# Antibody changes against a Bradyrhizobium DUF1059 domain-containing protein

The target, a DUF1059 domain-containing protein from Bradyrhizobium: MPSFDVRFIKTVCDDTGHEHRACQAAFKVDAVSLSSAAQLAEADFCRQKGVRDWTIFADSMELRTPPALPSAWGG

The starting antibody Fv, numbered sequentially along each chain: VH: QVQLVQSGAEVKKPGSSVKVSCKASGGSLSSYGYSWVRQAPGQGLEWMGGINTEFGTTNYAQKFQGRVTITADESTSTAYMELSSLRSEDTAVYYCARSNVVLESGVGPFYVWGQGTLVTVSS VL: AIRMTQSPSSVSASVGDRVTITCRASQGIDIALAWYQQKPGRAPKLLISTASLLRSGVPSRFSGGGSGRGFTLTISSLQLEDFATYYCQQVLDDPTTFGQGTKVEIK

This is the structural model for those sequences.
Amino acid sequence: MPSFDVRFIKTVCDDTGHEHRACQAAFKVDAVSLSSAAQLAEADFCRQKGVRDWTIFADSMELRTPPALPSAWGG
Amino acid sequence: QVQLVQSGAEVKKPGSSVKVSCKASGGSLSSYGYSWVRQAPGQGLEWMGGINTEFGTTNYAQKFQGRVTITADESTSTAYMELSSLRSEDTAVYYCARSNVVLESGVGPFYVWGQGTLVTVSS
Amino acid sequence: AIRMTQSPSSVSASVGDRVTITCRASQGIDIALAWYQQKPGRAPKLLISTASLLRSGVPSRFSGGGSGRGFTLTISSLQLEDFATYYCQQVLDDPTTFGQGTKVEIK
């Protein structure tokens, strides 16, 4: 079963008015495809936040296959 | 609020090419997936291909492989679609669309759409 | 490619009526389905993702259901502003594909 990294991202303003992207949640999801992983992650995020529309609490959802290299995480 | 603003309508001859632009105002292209979807007069929606600037990937529907090129310029927050070897059946409104579900490969639902660009191909 | 078939092709209804649109996939797509509304001369607008999750700002009279190969979009009490063509889209498999559309006309 392939594994995928999922991050929910929201652009927020800091105290000085500068925008930056903040990770609202991160999941590792086992699924048959990126599309299936997105569905599972959306359901989990919605359940965590008590909503039916994940875009209330996040601007985007990014999904990727974890790095294949053994040293991708630096140790 | 992000808006996708597309270039204006074009009239083209068969055999030529067209390049349509899509500028994301109020945000950058990064962190989103962008696609091109066309709609011939009185017809439904047809996905042509897309680009994901975060992952540096492009993919194309097999029907358009070899004729379509999708690119992006992050410095101007603008995506482009170029369709070559135009034929009359390519007459359509061409939409750019953004998905907030950003996949390393594949395409999510389209949360934001441009206003559309009419391309007319006639002799 | 996965074919998406909508029915009916069009429907005429009065304000206040319940309208149901069906979308069938040529193979199982789990719940990887979106619904769009398109008014004449306008770009499509996303109403529902993941078969049943309403986009924020979409009126609660819209609902989606189904899984696998059969899906529905329901408007519980049709309003004048609901005159439009509705499209389903599968987002499970490449290439993503749309249904042919259902035109809702208000008498």
């Amino acid at each position: 079963m392939p594994s995928f990294d999922v991050r929910f991202i929201k652009t927020v303003c800091d105290d000085t008015g500068h925008e930056h992207r903040a990770c609202q949640a991160a999941f590792k999801v086992d699924a048959v495809s990126l599309s299936s992983a997105a569905q599972l992650a959306e359901a989990d995020f919605c359940r965590q936040k008590g909503v039916r529309d994940w875009t209330i609490f996040a601007d985007s959802m990014e999904l990727r296959t974890p790095p294949a290299l053994p040293s991708a995480w630096g140790g | 609020q992000v808006q996708l603003v597309q270039s204006g309508a074009e009239v083209k001859k068969p055999g030529s090419s067209v390049k349509v632009s899509c500028k994301a105002s109020g945000g950058s292209l990064s962190s989103y997936g962008y696609s091109w979807v066309r709609q011939a007069p009185g017809q439904g929606l047809e996905w042509m291909g897309g680009i994901n600037t975060e992952f540096g990937t492009t993919n194309y529907a097999q029907k358009f492989q070899g004729r379509v090129t999708i690119t992006a310029d992050e410095s101007t927050s603008t995506a482009y679609m170029e369709l070559s070897s135009l034929r009359s059946e390519d007459t359509a409104v061409y939409y750019c669309a953004r998905s907030n579900v950003v996949l390393e490969s594949g395409v999510g639902p389209f949360y934001v759409w441009g206003q559309g660009t009419l391309v007319t191909v006639s002799s | 490619a996965i074919r998406m078939t909508q029915s009916p092709s069009s429907v005429s209804a009065s304000v206040g009526d319940r309208v149901t649109i069906t979308c069938r996939a040529s193979q199982g797509i789990d719940i990887a389905l979106a619904w769009y509304q398109q008014k004449p001369g306008r770009a499509p607008k996303l109403l529902i993702s993941t078969a049943s999750l309403l986009r924020s700002g979409v009126p609660s009279r819209f609902s989606g259901g189904g899984s696998g190969r059969g899906f529905t979009l329901t408007i519980s009490s049709l309003q004048l502003e609901d005159f439009a063509t509705y499209y389903c889209q599968q987002v499970l498999d490449d290439p993503t594909t749309f249904g042919q559309g259902t035109k809702v006309e208000i008498k």

Every structure and binding effect described here is computed rather than measured.

## CDR-H2, CDR-H3 and the light-chain contacts

How does the starting design respond to heavy E54W/F55K with light L92D?

Result: The mutant is predicted to bind worse. Originally, heavy E54 forms a salt bridge with target R64, heavy F55 packs against that arginine, and light L92 grazes the target around S35. Replacing both partners of R64, one with a like charge, may be costly, but the mutant's placement is too uncertain to tell.

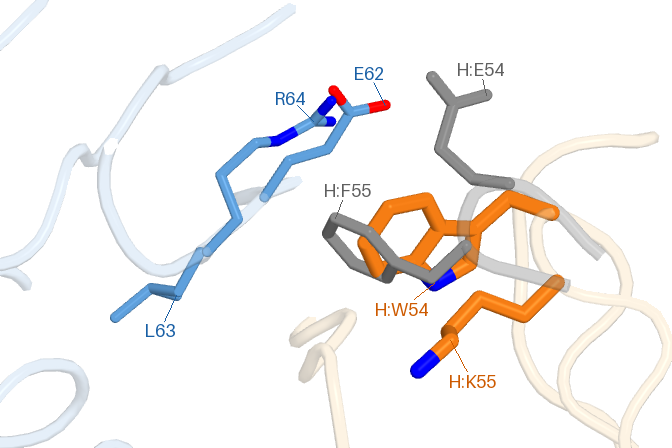
Heavy E54W/F55K near target E62, L63 and R64, with old side chains gray, new ones orange and target residues blue. These views use one predicted model apiece and draw its polar contacts as dashes; the discussion ignores those that don't recur across predictions.

What about heavy N100K/S105I with light R55I?

Result: This mutant is inferior by the score. Heavy N100 normally rests against target W54 and hydrogen-bonds to the backbone of target D59 and M61, while the other replaced residues only brush the surface. A long lysine may fit poorly there, though no dependable structure confirms it.

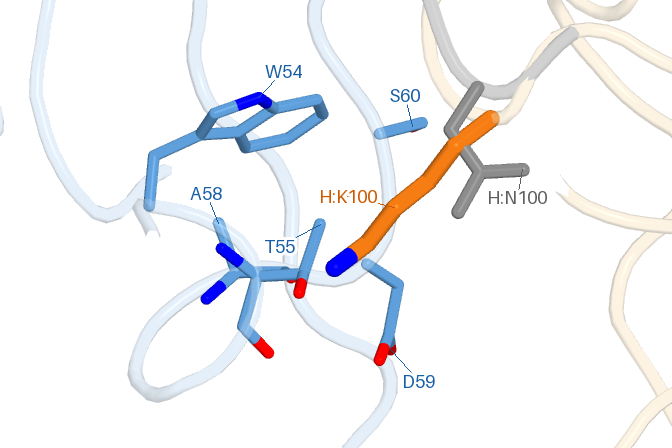
Heavy N100K, overlaid on the earlier design's pose, near target W54, D59 and S60.

What does heavy F55Y do alone?

Result: Predicted binding is worse. The phenylalanine lies against target R64, and tyrosine adds only a hydroxyl, yet the complex becomes uncertain. The site may not accommodate a polar tip on the ring.

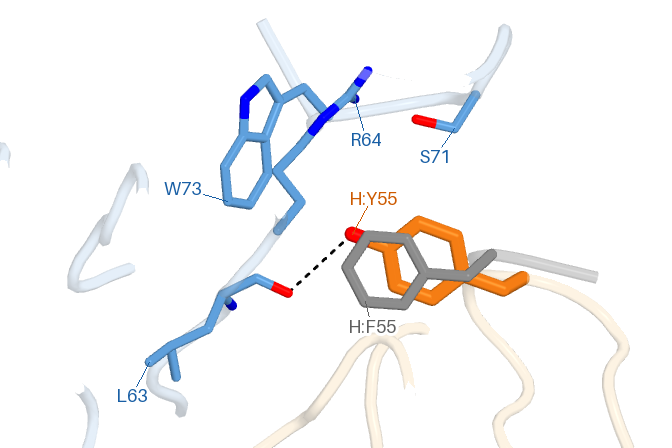
Heavy F55Y beside target L63 and R64.

How does heavy L103Y fare with light L53E/S56N?

Result: It scores as inferior, with its position unresolved. In the current lead, heavy L103 packs on target L63, light L53 on target E42, and light S56 on target D53 and I56. A glutamate beside E42 could be repelled, and tyrosine could crowd the leucine pairing.

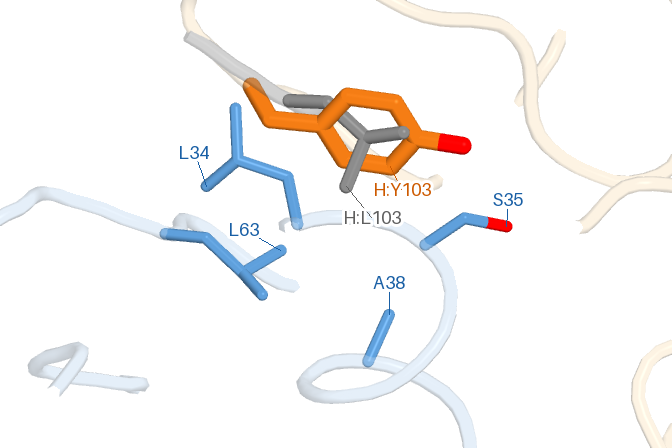
Heavy L103Y among target L34, A38 and L63.

What follows from heavy Y32Q/Y111W with light T50V?

Result: The mutant is expected to bind worse, and its contacts cannot be trusted. The changes remove the heavy Y32 ring from target S60, along with the hydroxyls of heavy Y111 and light T50, which hydrogen-bond to target W54 and E42 respectively. Any of these could matter.

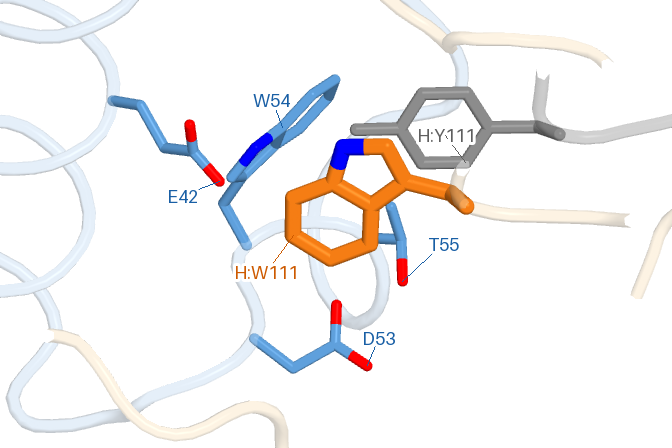
Heavy Y111W near target W54 and T55.

And heavy F55Y combined with light S49G/L53N?

Result: This too is inferior by the score, with no reliable placement. Glycine cannot make the side-chain hydrogen bond from light S49 to target E42, and asparagine offers that glutamate less packing surface than light L53. Since heavy F55Y is unfavorable alone, the light changes' share is unclear.

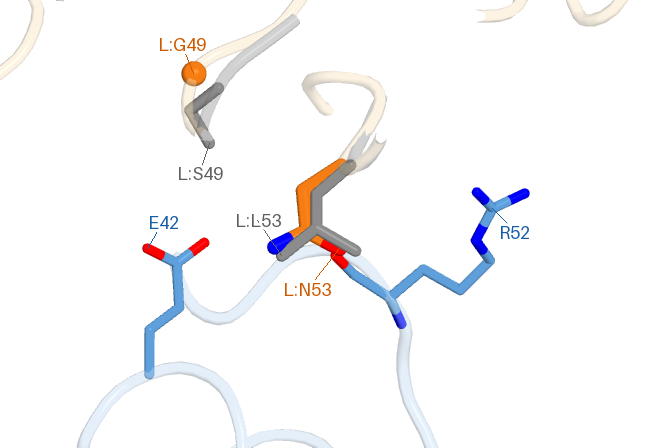
Light S49G/L53N, overlaid on the earlier design's pose, near target E42 and R52.

## Heavy positions 54 and 32

What happens when heavy E54K reverses a charge?

Result: The mutant is predicted to bind better and becomes the current lead. The glutamate paired with target R64 but sat close to the acidic target E62. Lysine packs on E62 and forms a salt bridge with it, despite approaching the positive target R21. Relieving repulsion at E62 plausibly helps. The light L92 backbone also gains a hydrogen bond to target S35.

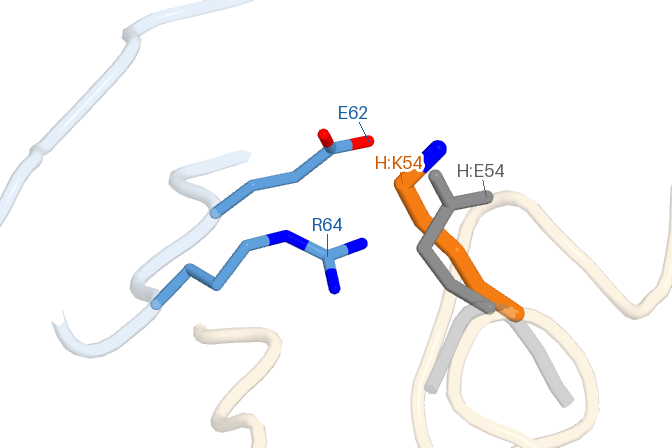
Heavy E54K beside target E62 and R64.

How does the current lead take heavy Y32H with light R55K/S56L?

Result: Predicted binding is worse, and the arrangement is uncertain. Beforehand, heavy Y32 packs on target S60, light R55 forms a salt bridge with target D53 and a hydrogen bond with target T55, and light S56 contacts D53. This mutant cannot separate the effects.

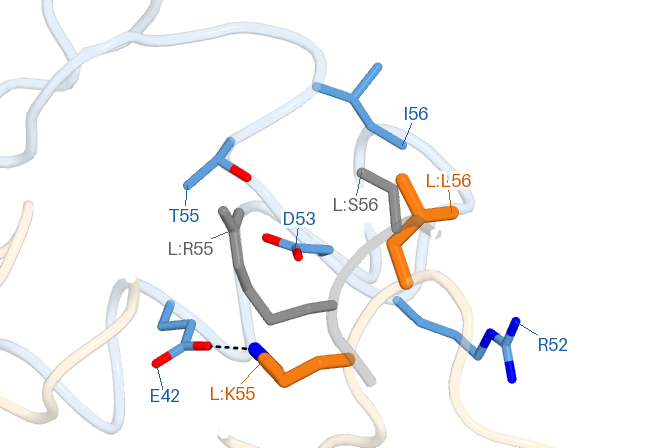
Light R55K/S56L near target D53, T55 and I56.

What does heavy Y32H do by itself?

Result: It is far inferior by the score. Tyrosine's larger ring may cover target S60 in a way that the smaller, more polar histidine cannot, although the mutant yields no trustworthy complex. This change could account for the preceding outcome.

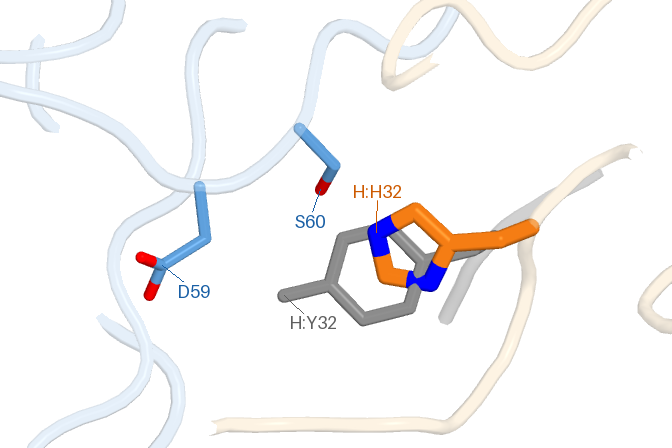
Heavy Y32H next to target D59 and S60.

## The heavy loops along the target's strand, and nearby light positions

What comes of heavy E104M/Y111N with light S56T?

Result: The mutant is predicted to bind far worse and cannot be placed with confidence. Heavy E104 bonds to the target L63 backbone, pairs with target R64 and hydrogen-bonds to target T65. Methionine lacks its carboxylate, while asparagine lacks the ring that heavy Y111 lays on target W54 and T55. Both losses could weigh more than the modest change near target D53.

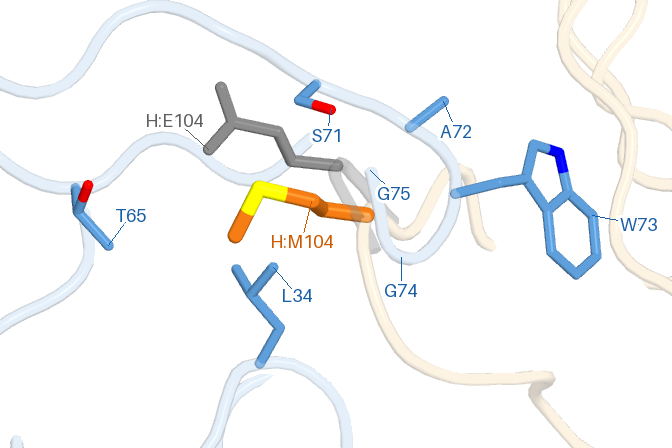
Heavy E104M near target L34 and T65.

How does heavy Y32H/F55W perform with light A32L?

Result: It is far inferior by the score, with no settled geometry. Larger side chains replace heavy F55 against target R64 and light A32 against target Q39. Crowding is possible, but heavy Y32H alone does comparable damage.

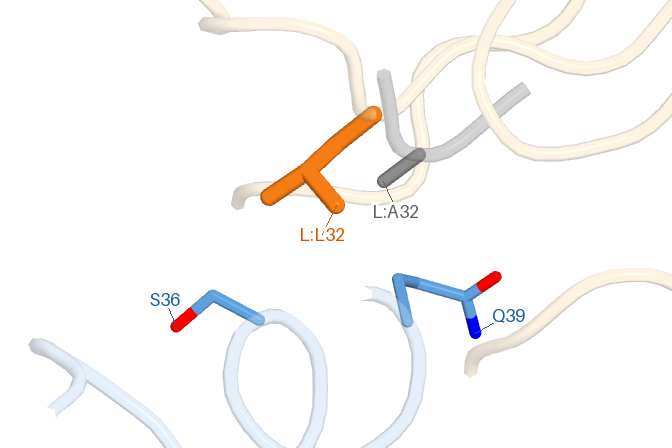
Light A32L beside target S36 and Q39.

What is the effect of heavy K54R/S105G with light S56T?

Result: Predicted binding is about the same, so the current lead stays. Heavy R54 keeps the salt bridge to target E62, and heavy position 105 still only skims target L34. Light T56 adds a hydrogen bond to target D53 but leaves target I56, and heavy E104 stops packing on target R64. These small shifts may cancel.

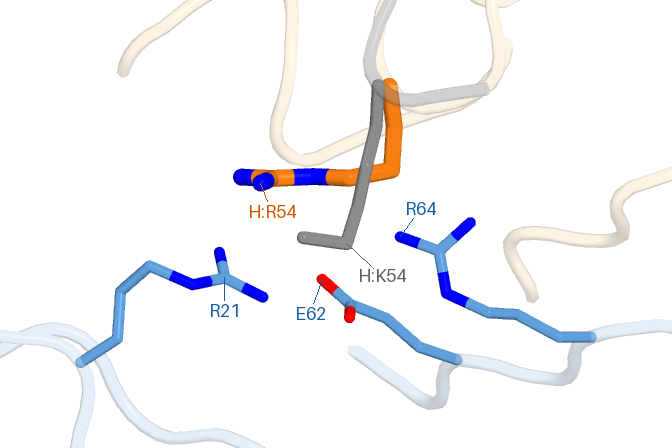
Heavy K54R among target R21, E62 and R64.

What about heavy G27R/N100L/E104V?

Result: Far worse binding is predicted, and the new contacts are unknown. Heavy G27 has no consistent partner, but heavy N100 and E104 fasten CDR-H3 along the target from D59 to T65. Leucine and valine side chains cannot hydrogen-bond, and branched valine might also disturb the backbone pairing.

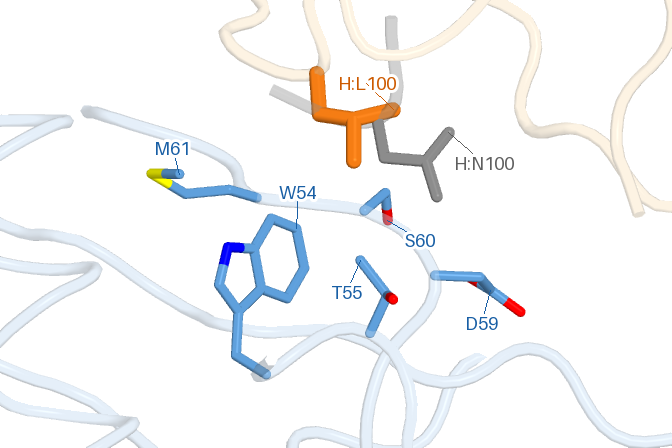
Heavy N100L near target W54, D59 and M61.

Where does heavy G26R/F55Y with light T50N leave the design?

Result: The score marks it as inferior, and its structure is doubtful. Heavy G26 makes no lasting contact, whereas light T50 hydrogen-bonds to target Q39 and E42. Asparagine may miss that geometry, but heavy F55Y, unfavorable on its own earlier, clouds the reading.

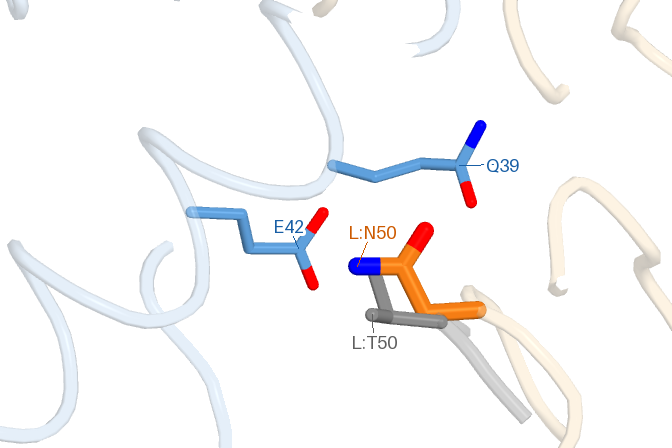
Light T50N beside target Q39 and E42.

## CDR-L2 and its companion positions

What does light S56L do alone?

Result: It is level by the score and is not carried forward. Like serine, leucine packs on target D53 and I56 and hydrogen-bonds to D53 through its backbone. A backbone bond needs no particular side chain, which may explain the tolerance.

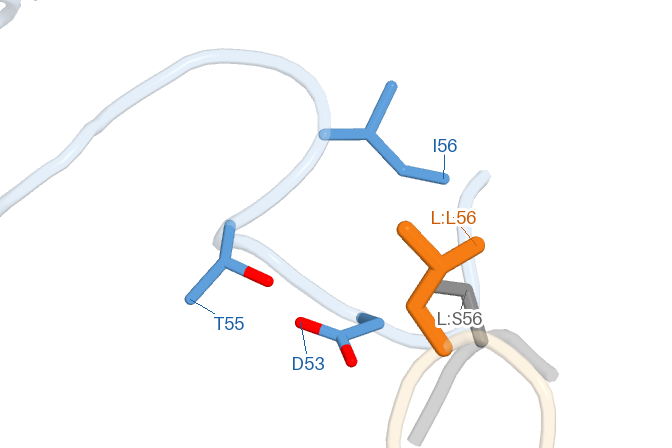
Light S56L near target D53 and I56.

How does heavy K54V fare with light I31H/L54P?

Result: Superior by the score, this mutant becomes the current lead. Heavy V54 still packs on target E62, giving up both the salt bridge and the like-charge approach to target R21, so a positive charge appears unnecessary. Light H31 exchanges packing on target Q39 for a backbone hydrogen bond, and light P54 rests on target R52, which leucine only grazed. Heavy F55 gains contact with target L63, while heavy V102 loses its packing on E62. No single change can be credited.

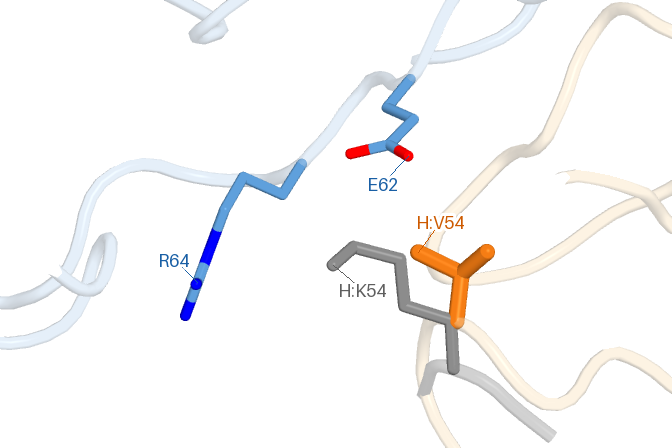
Heavy K54V beside target E62 and R64.

What follows from heavy G108V with light P54L/R55K?

Result: The mutant is predicted to bind far better and becomes the current lead. Light K55 forms salt bridges with target E42 and D53, where arginine paired only with D53. The restored light L54 packs on target R52, and light S56 gains a hydrogen bond to D53. Hydrogen bonds from heavy S31, light D30 and light V91 to target R21, S36 and S35, respectively, disappear. Lysine's bridging is a plausible contributor, but it is not isolated. Heavy position 108 has no steady contact before or after, so contacts cannot explain any part it plays.

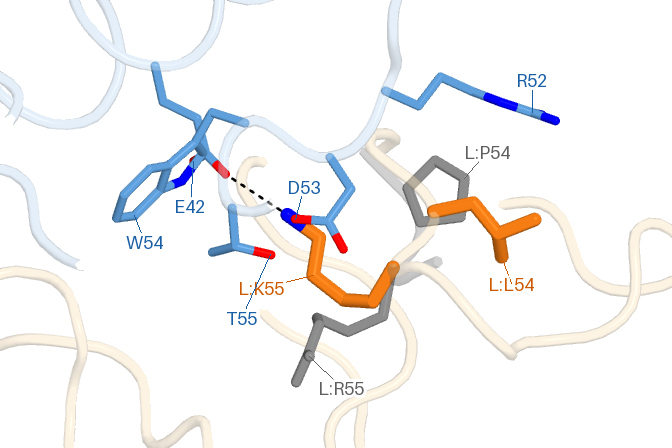
Light P54L/R55K near target E42, R52 and D53.

## What this target wants

The best design overall carries heavy E54V/G108V and light I31H/R55K. It has a confidently modelled interface and is predicted to bind far better than the start.

Its sequence: VH: QVQLVQSGAEVKKPGSSVKVSCKASGGSLSSYGYSWVRQAPGQGLEWMGGINTVFGTTNYAQKFQGRVTITADESTSTAYMELSSLRSEDTAVYYCARSNVVLESGVVPFYVWGQGTLVTVSS VL: AIRMTQSPSSVSASVGDRVTITCRASQGIDHALAWYQQKPGRAPKLLISTASLLKSGVPSRFSGGGSGRGFTLTISSLQLEDFATYYCQQVLDDPTTFGQGTKVEIK

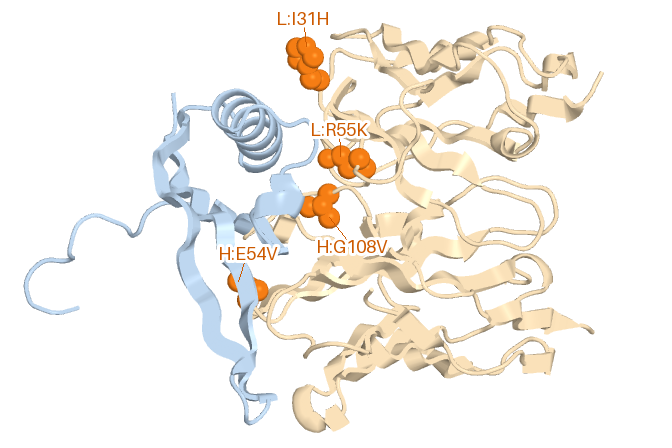
The final complex, with the target pale blue, the binder pale orange and side chains that differ from the start as orange spheres.

The predictions favor keeping heavy N100 through E104 paired with the target's backbone around M61 and L63, with polar side chains at the ends and aliphatic ones between. They favor aromatic packing from heavy Y32 near target D59 and S60, heavy F55 on target L63 and R64, and heavy Y111 on target W54 and T55. Heavy position 54, facing target E62, suits valine or a positive residue.

On the light chain, the favored design offers hydroxyls at S49 and T50 to target E42, lysine at 55 to target E42 and D53, and leucines at 53 and 54 to target R52. The backbone of light H31 and A32 holds target Q39, and light position 56 tolerates some variety.

The clearest things to avoid are heavy Y32H, heavy F55Y and glutamate at heavy 54. Replacing heavy N100, E104 or Y111, or light S49 or T50, also looks unfavorable, though that evidence comes only from combined changes.